# Nanobody swaps against a Gemmatimonadota chromo domain-containing protein

A phenylalanine sits among the strands of this site, with greasy and aromatic neighbours and several acidic side chains nearby. The target is a chromo domain-containing protein from Gemmatimonadota, possibly just one domain of it, and the binder is a 116-residue nanobody. Every structure and binding effect here is computed rather than measured.

Target: MKDATLGGYIREHERPPAFEGRDGDSYTVEIITELSDEGTWCAYLFFLRWEGDEPIGHVESEYLVEAATEAAVRAEVGKLTLHEVRRVLDGLVSG

Starting nanobody: QVQLQESGGGLVQPGGSLRLSCAASGDISNFIIDGWYRQSPGKQRELVATIIGGTNIYHVYSVKGRFTISRENAKNAWYLQMNSLKPEDTGVYYCHAIRRRRPDSWGQGTQVTVSS

Computed backbone of the complex, before any changes:
Amino acid sequence: MKDATLGGYIREHERPPAFEGRDGDSYTVEIITELSDEGTWCAYLFFLRWEGDEPIGHVESEYLVEAATEAAVRAEVGKLTLHEVRRVLDGLVSG
Amino acid sequence: QVQLQESGGGLVQPGGSLRLSCAASGDISNFIIDGWYRQSPGKQRELVATIIGGTNIYHVYSVKGRFTISRENAKNAWYLQMNSLKPEDTGVYYCHAIRRRRPDSWGQGTQVTVSS
């Protein structure tokens, strides 16, 4: 498997990547950005869990990046490789 | 805790249209999910359409091209425009929202009946 980045994958395929979690379920990932009360932007990963075509749950990472603009936080999280994204997911669903 | 209230359901003939509204009790700008589910008698609740991160829109295959989800941040509301309705679309429609680190929020449901 090639170590593509999350941002690169989304640009190339115009869709979020999908992963099989440690729990055996399928997940898609989104980069979520938020404007804080202090006027800075934060970003994190949001994983939607699927059973077939039905979303059945979700997990979210901690805030990963803070910066002055929405574009900056999105770009920085987008530098994560798909392997790194998978590790984040596995840490959220492992027991 | 955000409260969600659906409106716009009713009885309509096949081929007809309805517009559902979901009103939220607070600011929706940072909602991760703004969505619509439906439930037919004896079935599990199923996704109809969703907006992810305020930008990415998904419609389930059976409604693609007929239903349109949209969002109006200024009114703290999102909508489901339902066109070309079929009897199979009959069910209770629920609005659904996810905020970071909060329990999922659900409306109480609005009945949509498509019948001759």

Numbering is sequential along each chain, with no antibody scheme. Residues belong to the nanobody unless marked as the target's.

That phenylalanine is target F46, initially covered by I32 and I33 from CDR1 and I98 from CDR3. The starting nanobody is the first working design, and each trial builds on whichever ranks best so far.

## Trial 1: I98H + R100M

This CDR3 pair ranks worse. I98 packs against target F46 and H58, while R100 lies on target Y44 and Y63 and hydrogen-bonds to the target's S61 backbone. Histidine makes the first spot more polar, and methionine cannot donate that bond. Either could matter, as the variant has no reliable pose to inspect.

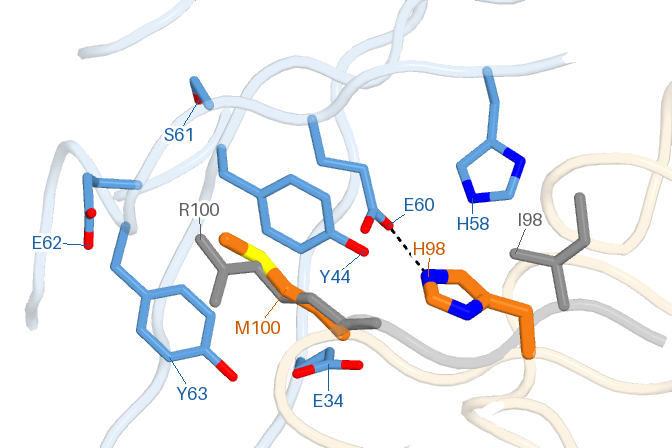
R100M and I98H near target Y44, H58, S61 and Y63, with old side chains gray, new ones orange and target residues blue. Here and below, any dashes link polar atoms that lie close in one sampled model; some don't hold up in repeat predictions, and the text doesn't count them.

## Trial 2: N30R + I98V

The ranking is essentially unchanged. In CDR1, N30 only grazes the target, whereas arginine reaches the target's L35 backbone and forms a salt bridge with target D37. The shorter V98 keeps target H58 but loses target F46. A gain and a loss may be cancelling, and neither swap is kept.

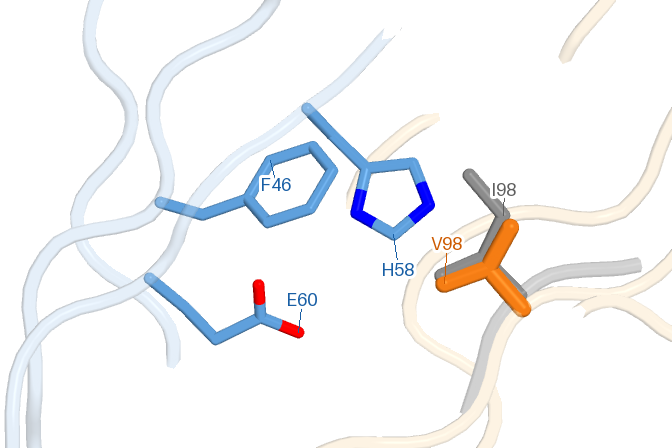
I98V beside target F46, H58 and E60.

## Trial 3: N56Y + D104Y

The modelled interface deteriorates sharply. N56 in CDR2 hydrogen-bonds to target E30, and D104 in CDR3 to target H58. Bulky rings may fit poorly where these short polar groups sit, though the variant cannot be placed well enough to tell.

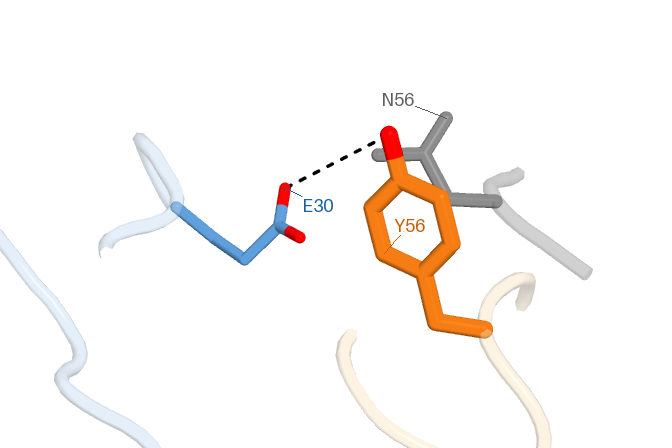
N56Y next to target E30.

## Trial 4: G53R + D104Y

The result is a much poorer predicted binder. G53 in CDR2 just brushes target I32 and may leave little room for arginine. Tyrosine again replaces the aspartate that bonds to target H58. No dependable pose separates the two effects.

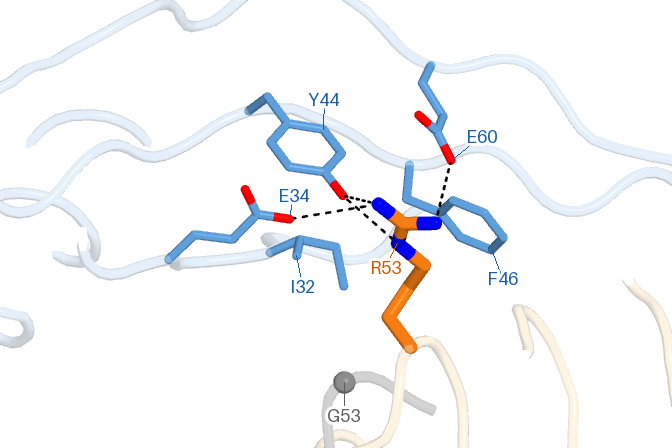
G53R among target I32, E34, Y44 and F46.

## Trial 5: G53R + R101K

This variant is expected to be a weaker binder. R101 in CDR3 forms a salt bridge with target E62, and lysine preserves the charge needed for it. That makes crowding at 53 the more tempting explanation, but the pose is uncertain and lysine has a different reach.

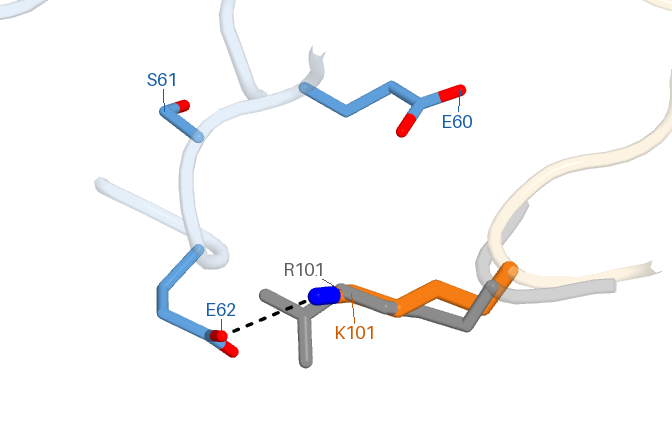
R101K near target E60, S61 and E62.

## Trial 6: R100L + D104F

Together these rank far worse, with no convincing pose. Leucine could in principle pack on the target's tyrosines, but it cannot bond to the target's S61 backbone. Phenylalanine likewise gives up the hydrogen bond to target H58.

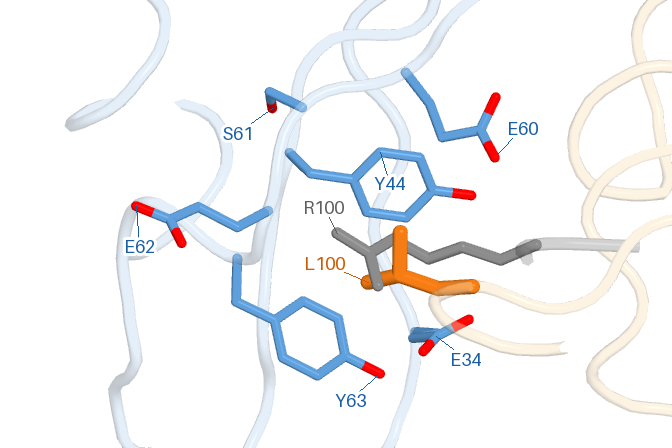
R100L near target Y44, S61 and Y63.

## Trial 7: I32D + I98N

Here the modelled interface deteriorates badly. I32 rests on target I32, Y44 and F46, and I98 also covers target F46. The new geometry is unresolved, but putting a charge and an amide against this greasy patch probably costs both packing and hydration.

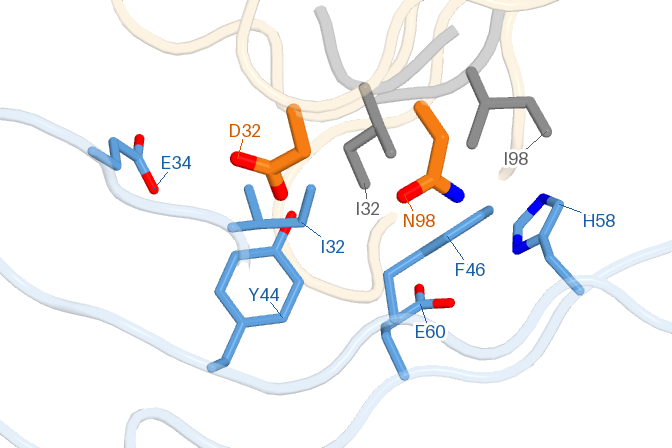
I32D and I98N around target I32, Y44, F46 and H58.

## Trial 8: I32P + G53D + R100G + D104L

The combination is a poorer predicted binder and lacks a trustworthy pose. Proline constrains CDR1 where I32 meets the aromatic patch, and D53 brings negative charge toward an acidic surface. G100 and L104 remove the side chains that bond to target S61 and H58. Any of these could contribute.

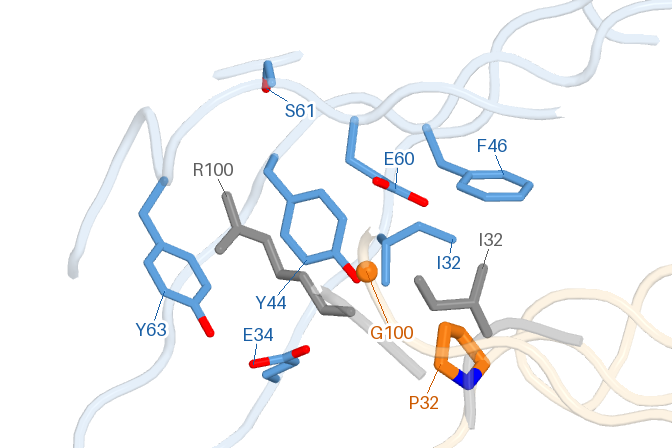
R100G and I32P laid onto the earlier design's pose, near target I32, Y44, F46 and Y63.

## Trial 9: N56R + I98V + R100M + D104N

This set ranks much worse. Arginine at 56 looks suited to target E30, and asparagine at 104 could still bond to target H58, but no credible pose supports either idea. Valine trims the packing at 98, and methionine again removes the hydrogen-bond donor at 100.

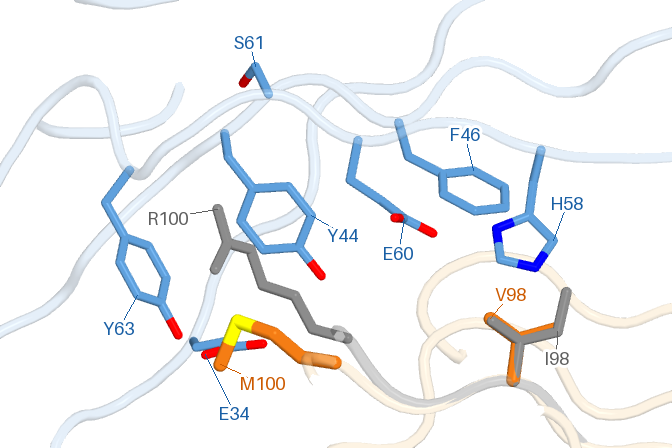
R100M and I98V laid onto the earlier design's pose, near target Y44, F46, H58 and Y63.

## Trial 10: N30R + G54R

The modelled interface improves, and this becomes the working design. R30 again engages the target's L35 backbone and D37, and also packs on target E34. In CDR2, G54 has no steady contact, but R54 packs on target I32, bonds to the target's T33 backbone and uses its own backbone to bond to target E30. Both positive charges plausibly suit this acidic site.

The pose also shifts. I52 moves from target E30 onto target F46 and L48, a more natural match for isoleucine, and I33 gains target H58. Meanwhile I98 leaves target F46, and framework L47 stops packing on target P55. The gain belongs to the pair, since G54R is not tried alone.

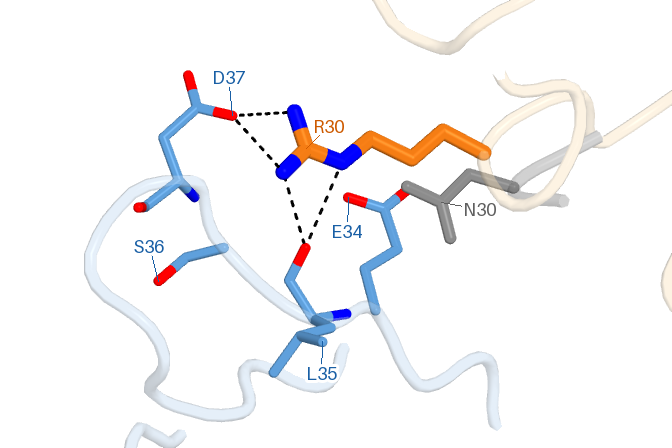
N30R beside target E34, L35, S36 and D37.

## Trial 11: R30S + R54Y + N56M + I98V

Against the new working design, this is expected to be a far weaker binder. It removes both added arginines and N56's hydrogen bond to target E30, while I98V alters what is now a marginal contact. The lost polar links are a likely cause, although the variant cannot be positioned reliably.

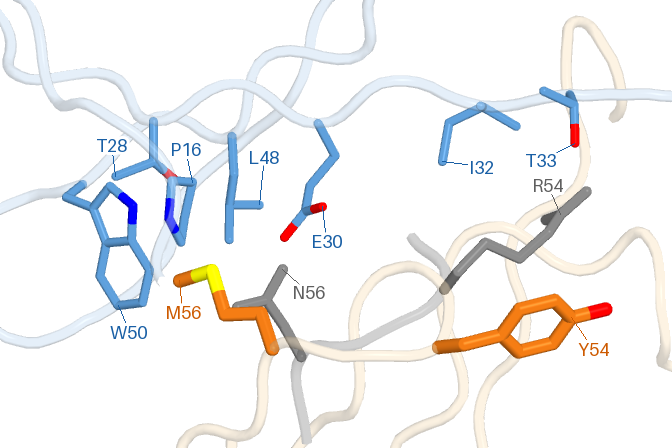
N56M and R54Y near target E30, I32, T33 and L48.

## Trial 12: R30H + I98V

These two rank worse. H30 only skims target E34 and L35, losing arginine's backbone bond and its salt bridge to target D37. Elsewhere, I32 trades target I32 for target E60, and R54 loses its bond to target E30. Position 98 grazes target H58 either way, so the shorter, mostly neutral histidine is the likelier cause.

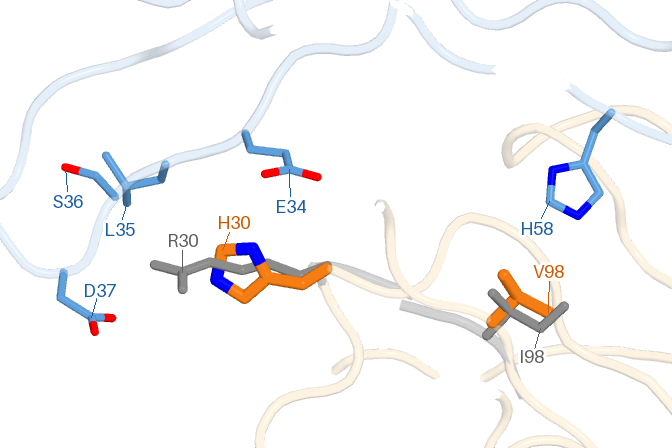
R30H and I98V with target E34, L35, D37 and H58.

## Trial 13: I33H + R100L

A much poorer predicted binder results, without a settled pose. I33 packs on target H58, where histidine would bring a different shape and more polarity. Leucine at 100 once more forfeits the bond to the target's S61 backbone.

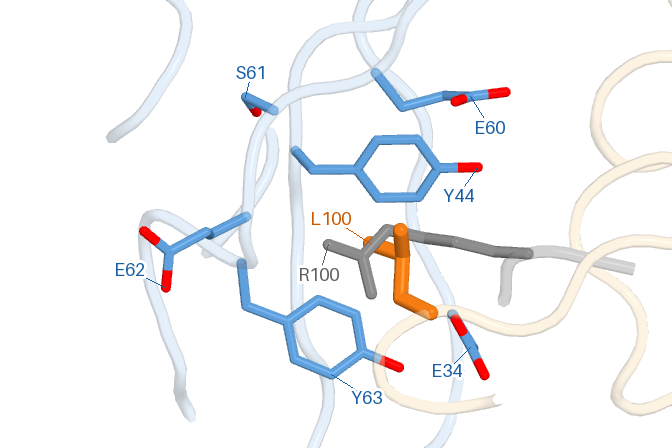
R100L beside target Y44, E60, S61 and Y63.

## Trial 14: R30A + I52L + T55L + R100L

The modelled interface deteriorates severely. The side chains that bond to target D37 (R30), E30 (T55, in CDR2) and S61 (R100) all turn nonpolar. I52L also reshapes the packing on target F46, L48 and P55. With no clear pose, the losses cannot be weighed individually.

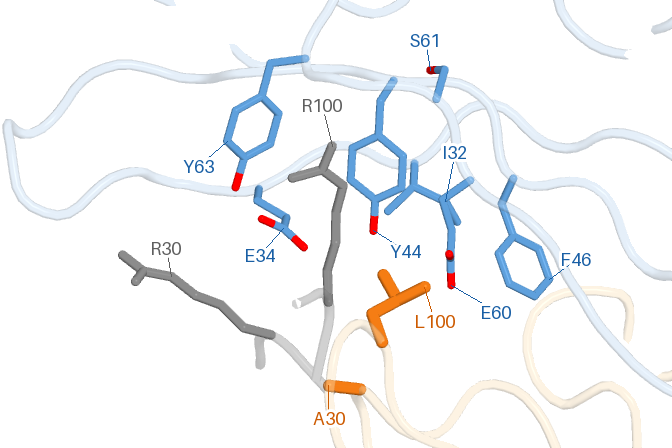
R100L and R30A with target E34, Y44, S61 and Y63.

## Trial 15: R30S + R101G

The pair ranks far worse. S30 has no steady target contact, and the pose shifts, taking I52 off target F46 and L48 and I33 off target H58. Framework E46 ends up near target D53, a like charge. R101 only brushes target E62 in the working design, so losing R30 may matter more, though glycine could also loosen CDR3.

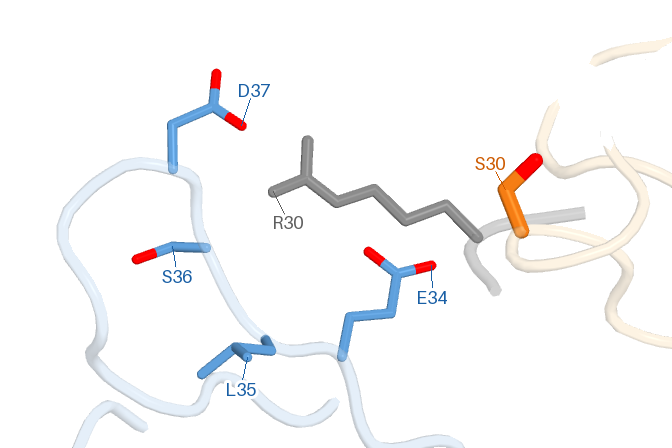
R30S near target E34, L35 and D37.

## Trial 16: G53A + N56I + I98V + R100H

This is a better predicted binder, and all four swaps enter the working design. A53 turns glycine's glancing contacts into packing on target E30 and F46, suggesting room for a methyl group. H100 keeps arginine's contacts with target Y44, Y63 and the S61 backbone, and adds packing and a hydrogen bond with target E60. Its ring can both lie against aromatics and donate a bond.

There are costs. I56 gives up the bond to target E30, R54 and T55 lose their backbone bonds to it, and R54 leaves target I32. V98 remains marginal. A53 and H100 look like the useful changes, but neither is isolated.

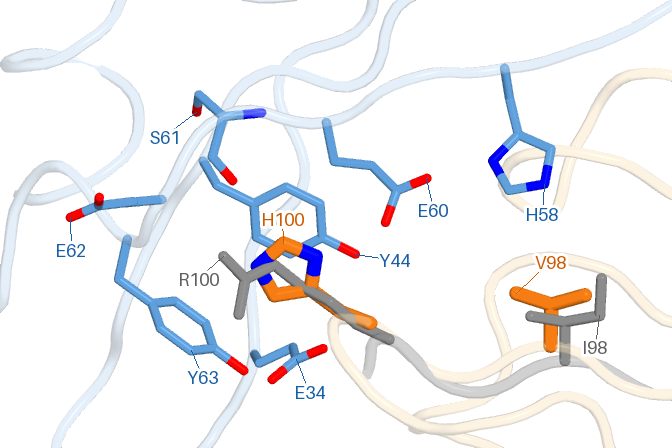
R100H and I98V near target Y44, H58, E60, S61 and Y63.

## Trial 17: I52L + R54I + Y58G + H100L

The variant is expected to be a much weaker binder and has no reliable pose. In CDR2, glycine removes Y58's packing on target E54 and P55, isoleucine drops R54's bond to the target's T33 backbone, and leucine reshapes the hydrophobic contact at 52. L100 cannot make either of histidine's hydrogen bonds.

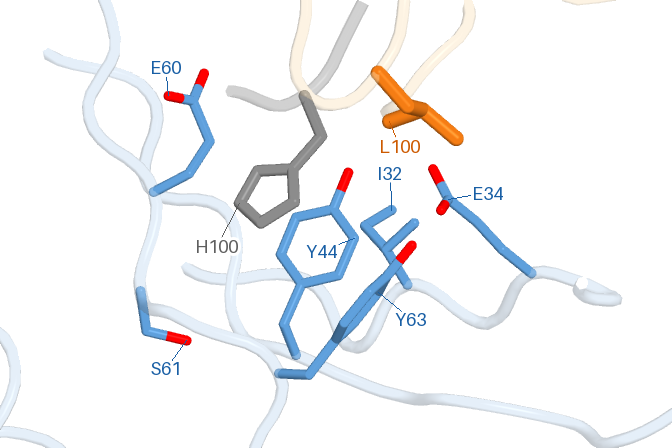
H100L near target Y44, E60, S61 and Y63.

## The final design and what the target wants

The best design comes from trial 16 and carries N30R + G53A + G54R + N56I + I98V + R100H. It ranks far better than the start, with a confidently modelled interface.

Final nanobody: QVQLQESGGGLVQPGGSLRLSCAASGDISRFIIDGWYRQSPGKQRELVATIIARTIIYHVYSVKGRFTISRENAKNAWYLQMNSLKPEDTGVYYCHAVRHRRPDSWGQGTQVTVSS

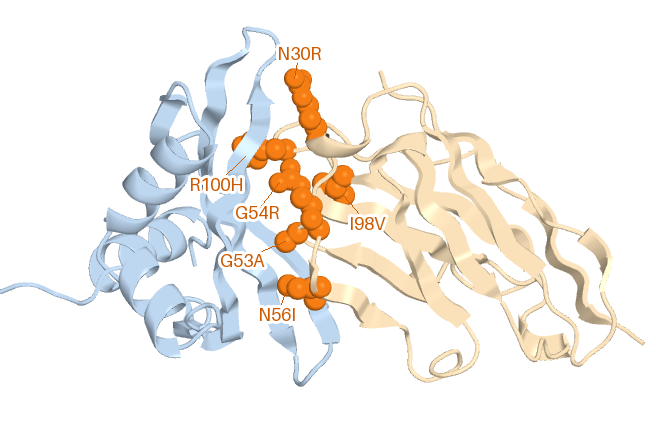
The whole final complex, with the target pale blue, the binder pale orange and side chains that differ from the start as orange spheres.

The predictions favor hydrophobic cover over target F46, supplied by I32, I33, I52 and a small residue at 53, with Y58 resting on target E54 and P55. Around that core they favor hydrogen-bond donors: a long, positive R30 for target D37 and the L35 backbone, R54 for the target's T33 backbone, and histidine or arginine at 100 to pack on target Y44 and Y63 while bonding to the S61 backbone. Positions 56 and 98 appear to tolerate isoleucine and valine, respectively.

They disfavor shortening R30, putting polar residues on the hydrophobic patch, arginine at 53 and nonpolar residues at 100. Every variant that replaces D104 also ranks worse, although it is not among the final design's main contacts. All of these swaps come in combinations, so the advice for any single position is an inference.